The binder covered a pocket on a gammaproteobacterial phosphoglycerate mutase, lined with aromatic and charged residues and flanked by helices and loops. All structures and binding effects described here were inferred by computation, and none was observed experimentally.

Target sequence: MALYVVRHDETELTGCCYGQTDCNAKVPYEQTALRLQAALPQQPAVVVSSPLQRCRKLAETSYNKVPVIIEAAIAEVNFGDWEGQGWNDINRAELDRWAKTPTQFQFPNGESLEQFRMRVEGYYHQLWRKFDKQNVVVFTHAGVIRLWLALAANKSWETMLSCSVPYASVWCFEAATELSKASYQQIIK

Starting binder, a 64-residue minibinder: MSKEELERAFKNVKPLLSDESKEKFRKFIENNKDDSTLEEIKEYLKDEKDSLSIVYALLAHNFQ

Predicted complex (target, then binder):
């Protein structure tokens, strides 16, 4: 399997916590899709997208003649009550608590990072089991990509939190003998 | 984290930082190679009152 993973482009809500708040990219989807075209396979066996429109619309624009499967497991973190707030407006003590345990936190009325890890890691392994020797394209978010990079590199999630995953970047993961270990390459910066 | 990502994080937390912390973080960015880890940033800023605000900004960039 060659797994191509795309981060959505920059959003209208830069500077705010938006998570599963369904905002759009601020760059026109057709413009982003055109830029990514040369890095993506023309006829993948499957195209999968986060349900959030900043991913879904990019996927549908990029692959207007191939069905796009919507997968909730690769949606961004649900930040709960924090969503819609500017980062400077969120309760400081809660932010400080999160910063101390960056991969172990329960967002108020949202999801825990343990729940996020479980759904995202589970879907990574599901893709590798299901689509042997096929090209797969996935449109998702930076948090998902960083966790998948950690799995492929056999590194801790915390180690990979500082990994650069630019807006509208493309990452190619290629098969290894072990599901927890794959080679990856950033194709689009 | 790249230099560009650190610059973006700095803009997001700048209103929350003391003048001393602003200068320290700016120097970190200027002297930084393009592959800073959260542990390096935390260590550089460990004695600053604003260090957690900077770490939180970096975490905010990891999701979304």
């Amino acid at each position: 399997m060659a797994l191509y993973v795309v981060r959505h482009d920059e959003t209208e809500l830069t500077g705010c916590c938006y998570g599963q708040t369904d905002c759009n990219a601020k760059v026109p989807y057709e413009q982003t899709a055109l830029r990514l075209q040369a890095a993506l396979p023309q006829q993948p066996a499957v195209v999968v997208s986060s349900p959030l429109q900043r991913c879904r619309k990019l996927a549908e624009t990029s692959y207007n003649k191939v069905p796009v499967i919507i997968e909730a497991a690769i949606a961004e973190v649900n930040f709960g009550d924090w969503e819609g707030q500017g980062w400077n407006d969120i309760n400081r003590a809660e932010l400080d608590r999160w910063a101390k345990t960056p991969t172990q936190f329960q967002f108020p009325n949202g999801e825990s990072l343990e729940q996020f890890r479980m759904r995202v890691e589970g879907y990574y392994h599901q893709l590798w089991r299901k689509f042997d020797k096929q090209n797969v394209v996935v449109f998702t978010h930076a948090g998902v990509i960083r966790l998948w990079l950690a799995l492929a590199a056999n590194k801790s999630w915390e180690t990979m939190l500082s990994c650069s995953v630019p807006y509208a970047s493309v990452w190619c993961f290629e098969a290894a003998t072990e599901l927890s270990k794959a080679s990856y390459q950033q194709i689009i910066k | 984290m790249s230099k560009e990502e650190l610059e973006r994080a700095f803009k997001n937390v700048k209103p929350l930082l003391s003048d001393e912390s602003k200068e320290k973080f700016r120097k970190f960015i200027e002297n930084n190679k393009d592959d800073s880890t959260l542990e390096e940033i935390k260590e550089y800023l460990k004695d600053e009152k604003d260090s957690l605000s900077i770490v939180y900004a970096l975490l905010a960039h990891n999701f979304q």

Each candidate carried one or more swaps in the binder and was compared with the template, the best design up to that point.

The first candidate was V13I+Y56A+N62L. V13 had grazed target N88, Y56 had rested against target W87 and L95 while hydrogen-bonding to the W87 backbone, and N62 had hydrogen-bonded to target R146 and the L161 backbone. Modeling suggested that the binder gained affinity, and this became the template. A56 kept only the L95 contact, while L62 retained a backbone bond to R146 and lay against R146, L161 and S162. Leucine may have suited these partly nonpolar surroundings, although no swap was tested alone.

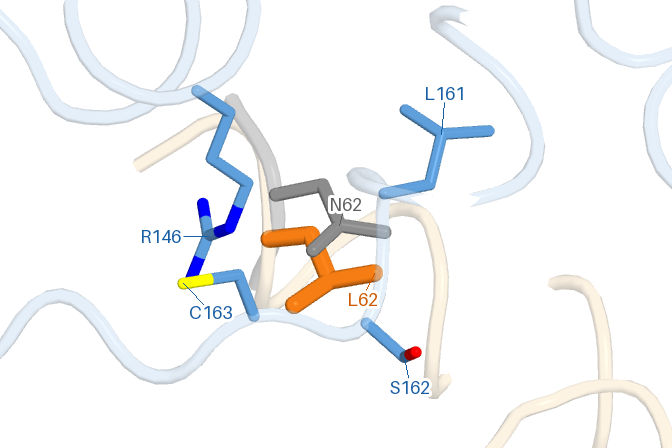
N62L is shown with the old side chain in gray, the new one in orange and target R146, L161, S162 and C163 in blue. Dashes in these pictures mark polar contacts in a single prediction; the description keeps to bonds found in a majority of the models.

In L59Y+Q64I, the original leucine had touched target W98 and P102, and the terminal glutamine had hydrogen-bonded to target Y18 and, through its backbone, to R7 and H8. The pair was predicted to impair binding and was dropped. Y59 additionally reached target L161, but I64 could offer no side-chain hydrogen bond, a plausible cost in a polar pocket.

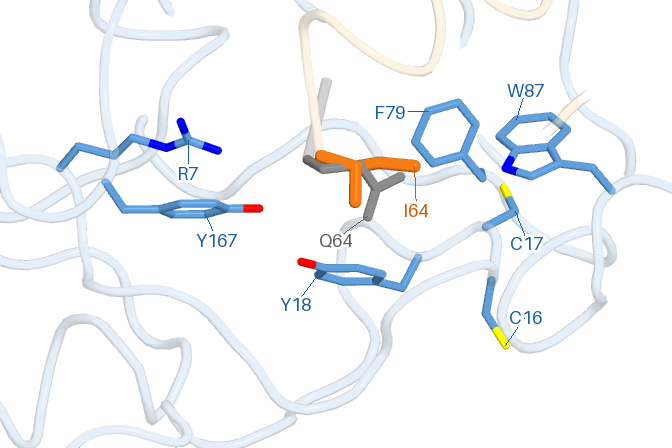
Q64I is shown with target R7, C16, Y18 and Y167.

S36N changed a loop serine that only brushed target S162. No effect on affinity was expected from the model, and the template stayed. The asparagine remained just as peripheral, which probably explained the tolerance.

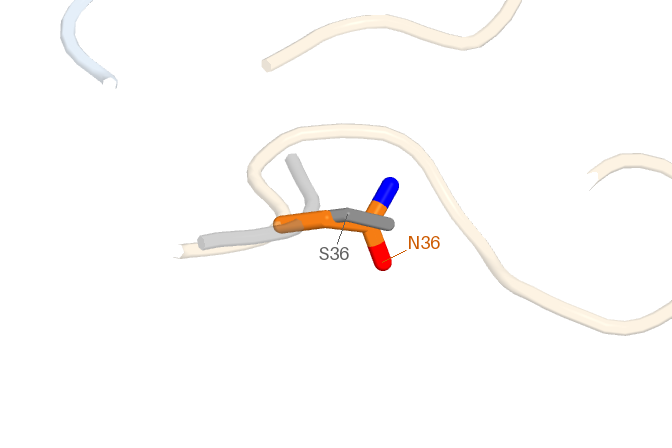
S36N is shown, with no target residue near enough to be drawn.

R8H+A56F+Q64W replaced an arginine at the fringe of target E10 and Y167, an alanine against target L95, and the glutamine beside target Y18. For predicted binding, the combination was detrimental and was discarded. It could not be placed reliably on the target, so its contacts were unknown. Crowding by the new aromatic rings was only one possibility.

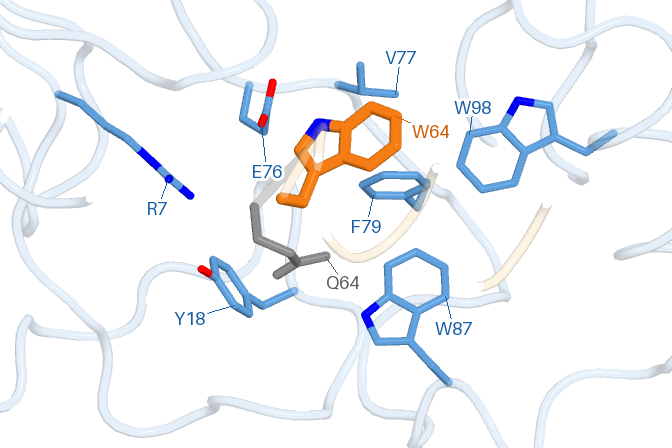
Q64W is shown with target R7, Y18, E76, F79 and W87.

Q64R altered only the terminal glutamine, which had bonded to target R7, H8 and Y18. Modeling indicated a gain in affinity, and the swap entered the template. R64 lay along Y18, bonded through its backbone to target R7 and E76, and reached the target C16 backbone with its side chain. Binder R8 and N12 also gained contacts. Arginine's length and multiple hydrogen-bond donors may have suited this opening.

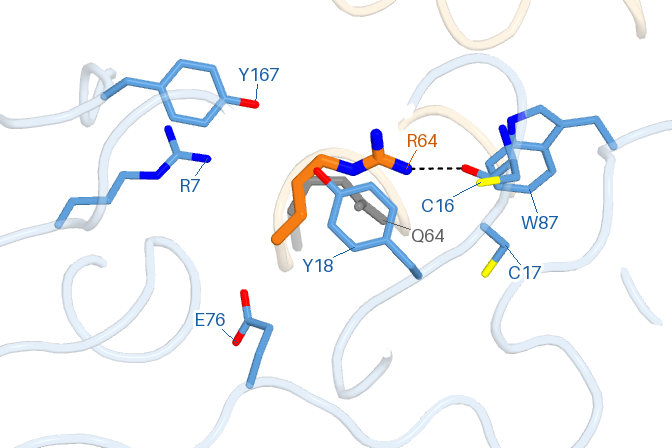
Q64R is shown with target R7, C16, Y18 and E76.

M1N+S2N+R64Q changed a methionine with a backbone-to-backbone bond to target S162, a serine skirting target S164, and the arginine engaging target R7, C16, Y18 and E76. These swaps were predicted to impair binding severely and were rejected. The backbone bond at position 1 vanished, as did the salt bridge from binder R8 to target E10. Q64 still bonded to the target C16, Y18 and G19 backbones, so reaching that loop was apparently insufficient. The reversion agreed with the earlier preference for arginine, but the N-terminal swaps may have contributed.

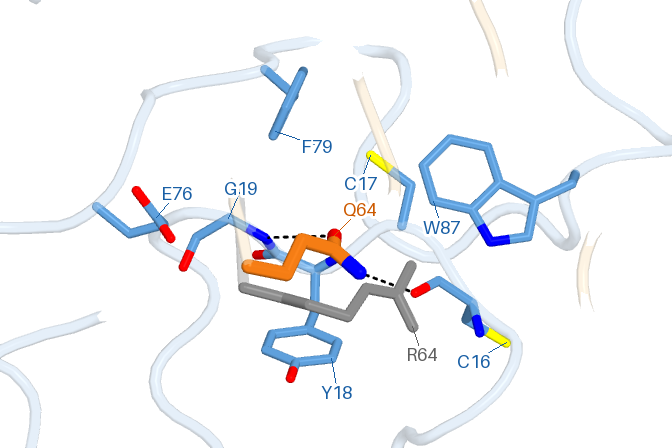
R64Q is shown with target C16, C17, Y18, G19 and E76.

In T37S+S53Y+L62W, T37 had scarcely met target S162, S53 had touched target L95 and hydrogen-bonded to D96, and L62 had sat against target R146 and L161. The computed effect on affinity was strongly detrimental, and the template was kept. Y53 leaned on target R92 and L95 but lost the D96 bonds, W62 added contacts with target G143 and S162, and S37 made no lasting contact. The bulkier residues may have displaced helix 1, which lost hydrogen bonds.

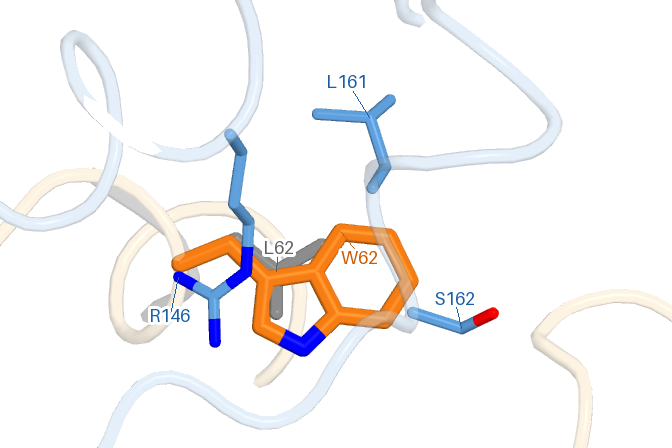
L62W is shown with target R146, L161 and S162.

N12D+L16M lay in helix 1, where N12 had hydrogen-bonded to target G15, C16 and W87, and L16 had contacted target W87 and R92. As far as predicted binding went, the pair was beneficial and was carried forward. D12 kept the G15 bond, M16 kept both neighbors and made a backbone bond to R92, and binder I13 and H61 settled against W87. Better enclosure of that tryptophan was a plausible reason, though the swaps' shares were unresolved.

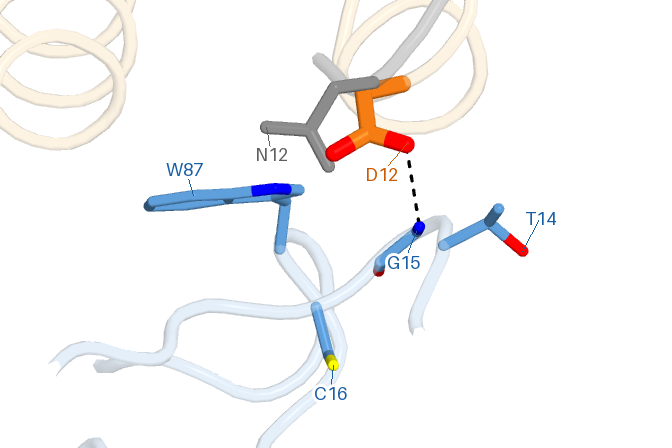
N12D is shown with target T14, G15, C16 and W87.

E5M+D12N removed a glutamate that formed a salt bridge with target R146 and touched S164, along with the aspartate bonded to target G15. Modeling suggested that the binder lost affinity, so neither swap was kept. N12 reproduced the aspartate's contacts, whereas M5 touched S164 without pairing with R146. The missing salt bridge was the more evident explanation, although both swaps removed a negative charge.

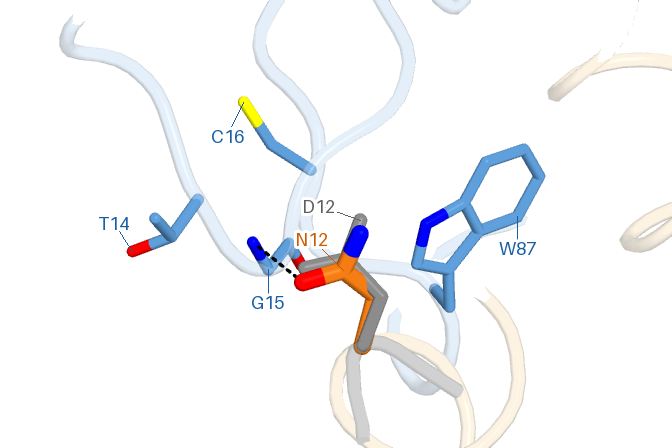
D12N is shown with target T14, G15, C16 and W87.

In S36D+D50M+R64L, S36 had been marginal to target S162, D50 had formed a salt bridge with target R92, and R64 had engaged target R7, C16, Y18, E76 and A142. This candidate was predicted to weaken binding greatly and was set aside. D36 gained a backbone bond to S162, but M50 had no stable partner, and L64 met only target Y18 and W87. Replacing charged residues with nonpolar ones probably sacrificed useful polar interactions.

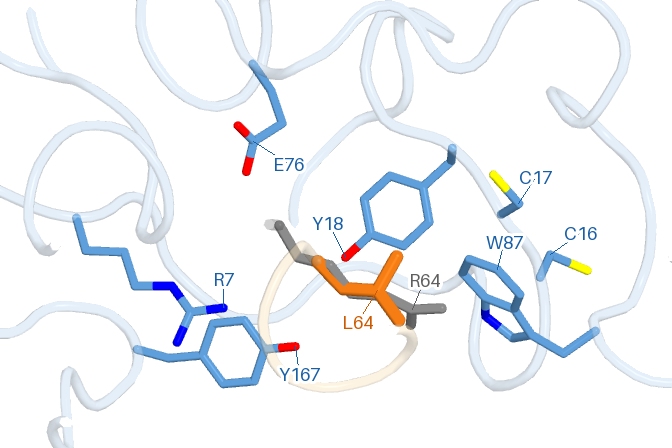
R64L is shown with target R7, C16, Y18, E76 and W87.

F63P replaced a phenylalanine enclosed by target E76, V77, F79, L113, F116, G143, W157 and L161. The expected effect on affinity was strongly detrimental, and the template stood. The binder shifted, leaving P63 against target W87 with a backbone bond to target R7, and binder E5 lost its salt bridge. Proline presumably could not fill the hydrophobic cavity and also constrained the backbone, suggesting that F63 served as an anchor.

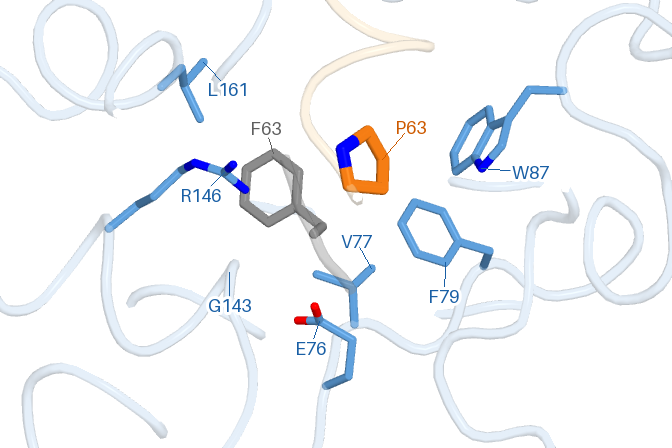
F63P is shown with target V77, F79, W87, G143 and L161.

In P15V+F25L+I41V, only P15 had a persistent target contact, a backbone bond to N88. For modeled binding, the set was beneficial and became the template. V15 preserved that bond, L25 and V41 stayed off the interface, and binder E5 gained a bond to the target V165 backbone. The contacts explained little, and a more regular helix 1 or an adjusted binder core remained conjecture.

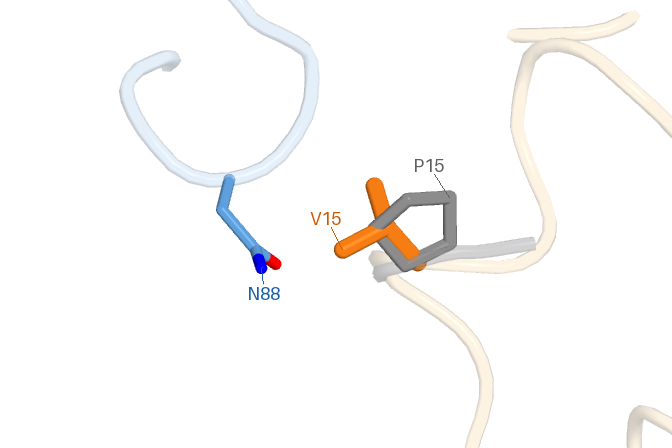
P15V is shown with target N88.

S53M+L62I+R64K changed the serine bonded to target D96, the leucine beside target G143, R146 and L161, and the arginine reaching target C16. Modeling suggested a large loss of affinity, and the swaps were abandoned. M53 touched target R92 but gave up L95 and D96, I62 lost the backbone bond to G143, and K64 lost the C16 bond while keeping the other contacts. Each swap forfeited hydrogen bonding, so none could be singled out.

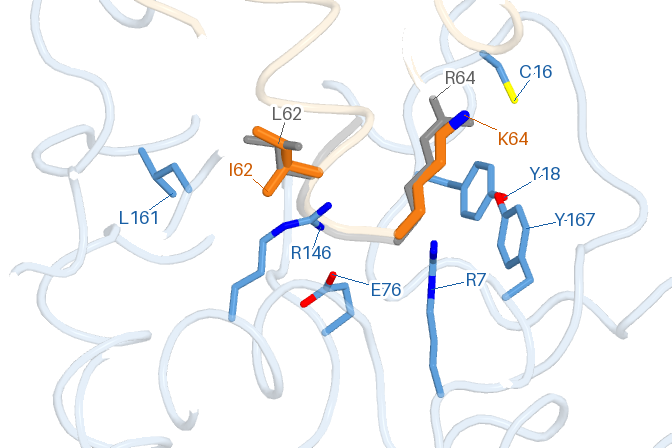
R64K and L62I are shown with target R7, C16, Y18, E76, R146 and L161.

M1K+D12E altered the methionine whose backbone bonded to target S162 and the aspartate that by then bonded to both target G15 and W87. The pair was predicted to impair binding severely and was not retained. No trustworthy binding geometry emerged, leaving it unclear whether the added positive charge or the longer acidic side chain was responsible.

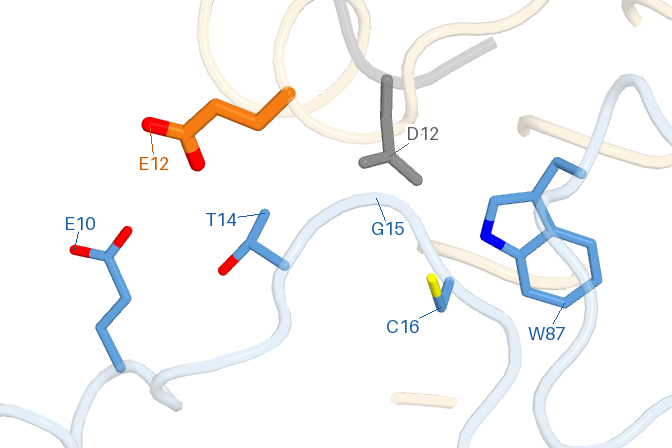
D12E is shown with target E10, G15, C16 and W87.

E30D shortened a helix 2 glutamate that had no sustained contact with the target. The predicted effect on affinity was negligible, and the template was unchanged. D30 likewise stayed clear of the interface, as seemed reasonable for a swap that preserved charge.

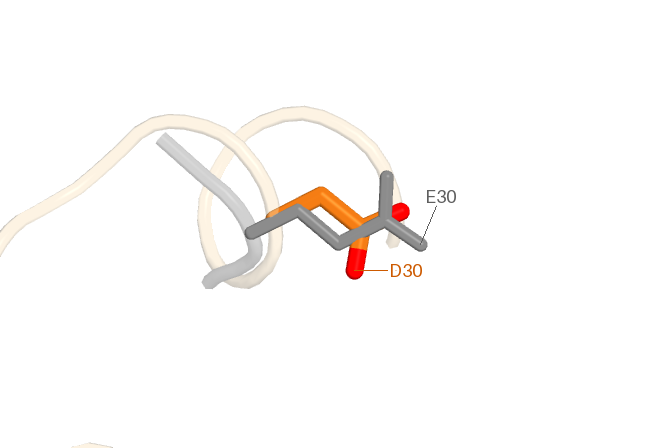
E30D is shown, with no target residue within drawing range.

In E5I+A57V, E5 had paired with target R146, touched S164 and bonded to the V165 backbone, while A57 had rested on target W87. With respect to computed binding, the pair was detrimental and was dropped. I5 only grazed R146, and V57 kept the W87 contact as binder I13 lost it. As with E5M, loss of the salt bridge was a likely cause, though crowding by valine could not be excluded.

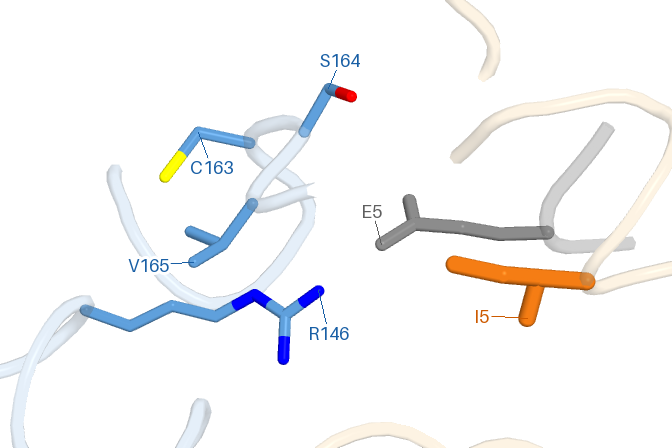
E5I is shown with target R146, S164 and V165.

The best design overall carried N12D+V13I+P15V+L16M+F25L+I41V+Y56A+N62L+Q64R. It was predicted to bind far better than the starting binder, with a confidently modeled interface.

Final binder sequence: MSKEELERAFKDIKVMLSDESKEKLRKFIENNKDDSTLEEVKEYLKDEKDSLSIVAALLAHLFR

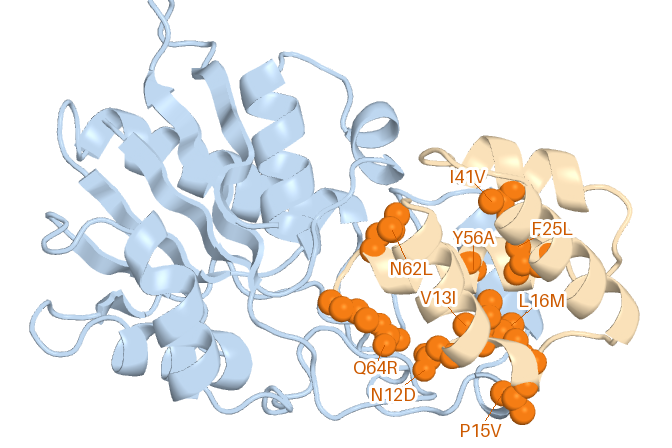
The final complex is shown with the target in pale blue, the binder in pale orange and side chains differing from the start as orange spheres.

The predictions favored a binder anchored by its C-terminus, with a large hydrophobic ring at position 63 in the cavity around target V77, F79, L113, F116 and W157, and arginine at position 64 beside target C16, Y18 and E76. Only these interface preferences rested on single swaps. Evidence from combinations favored leucine at 62 against target R146 and L161, glutamate at 5 opposite R146, and a small hydrogen-bonding residue at 53 for target D96. The preferred design also held a short acidic side chain at 12 near target G15, and covered target W87, L95 and W98 with binder I13, M16 and alanines at 56, 57 and 60.

The predictions argued against proline at 63 and, less directly, against nonpolar replacements at 5, 50 and 64, bulkier residues along helix 4, and replacement of binder M1. Conservative swaps at peripheral positions 30 and 36 made no appreciable predicted difference.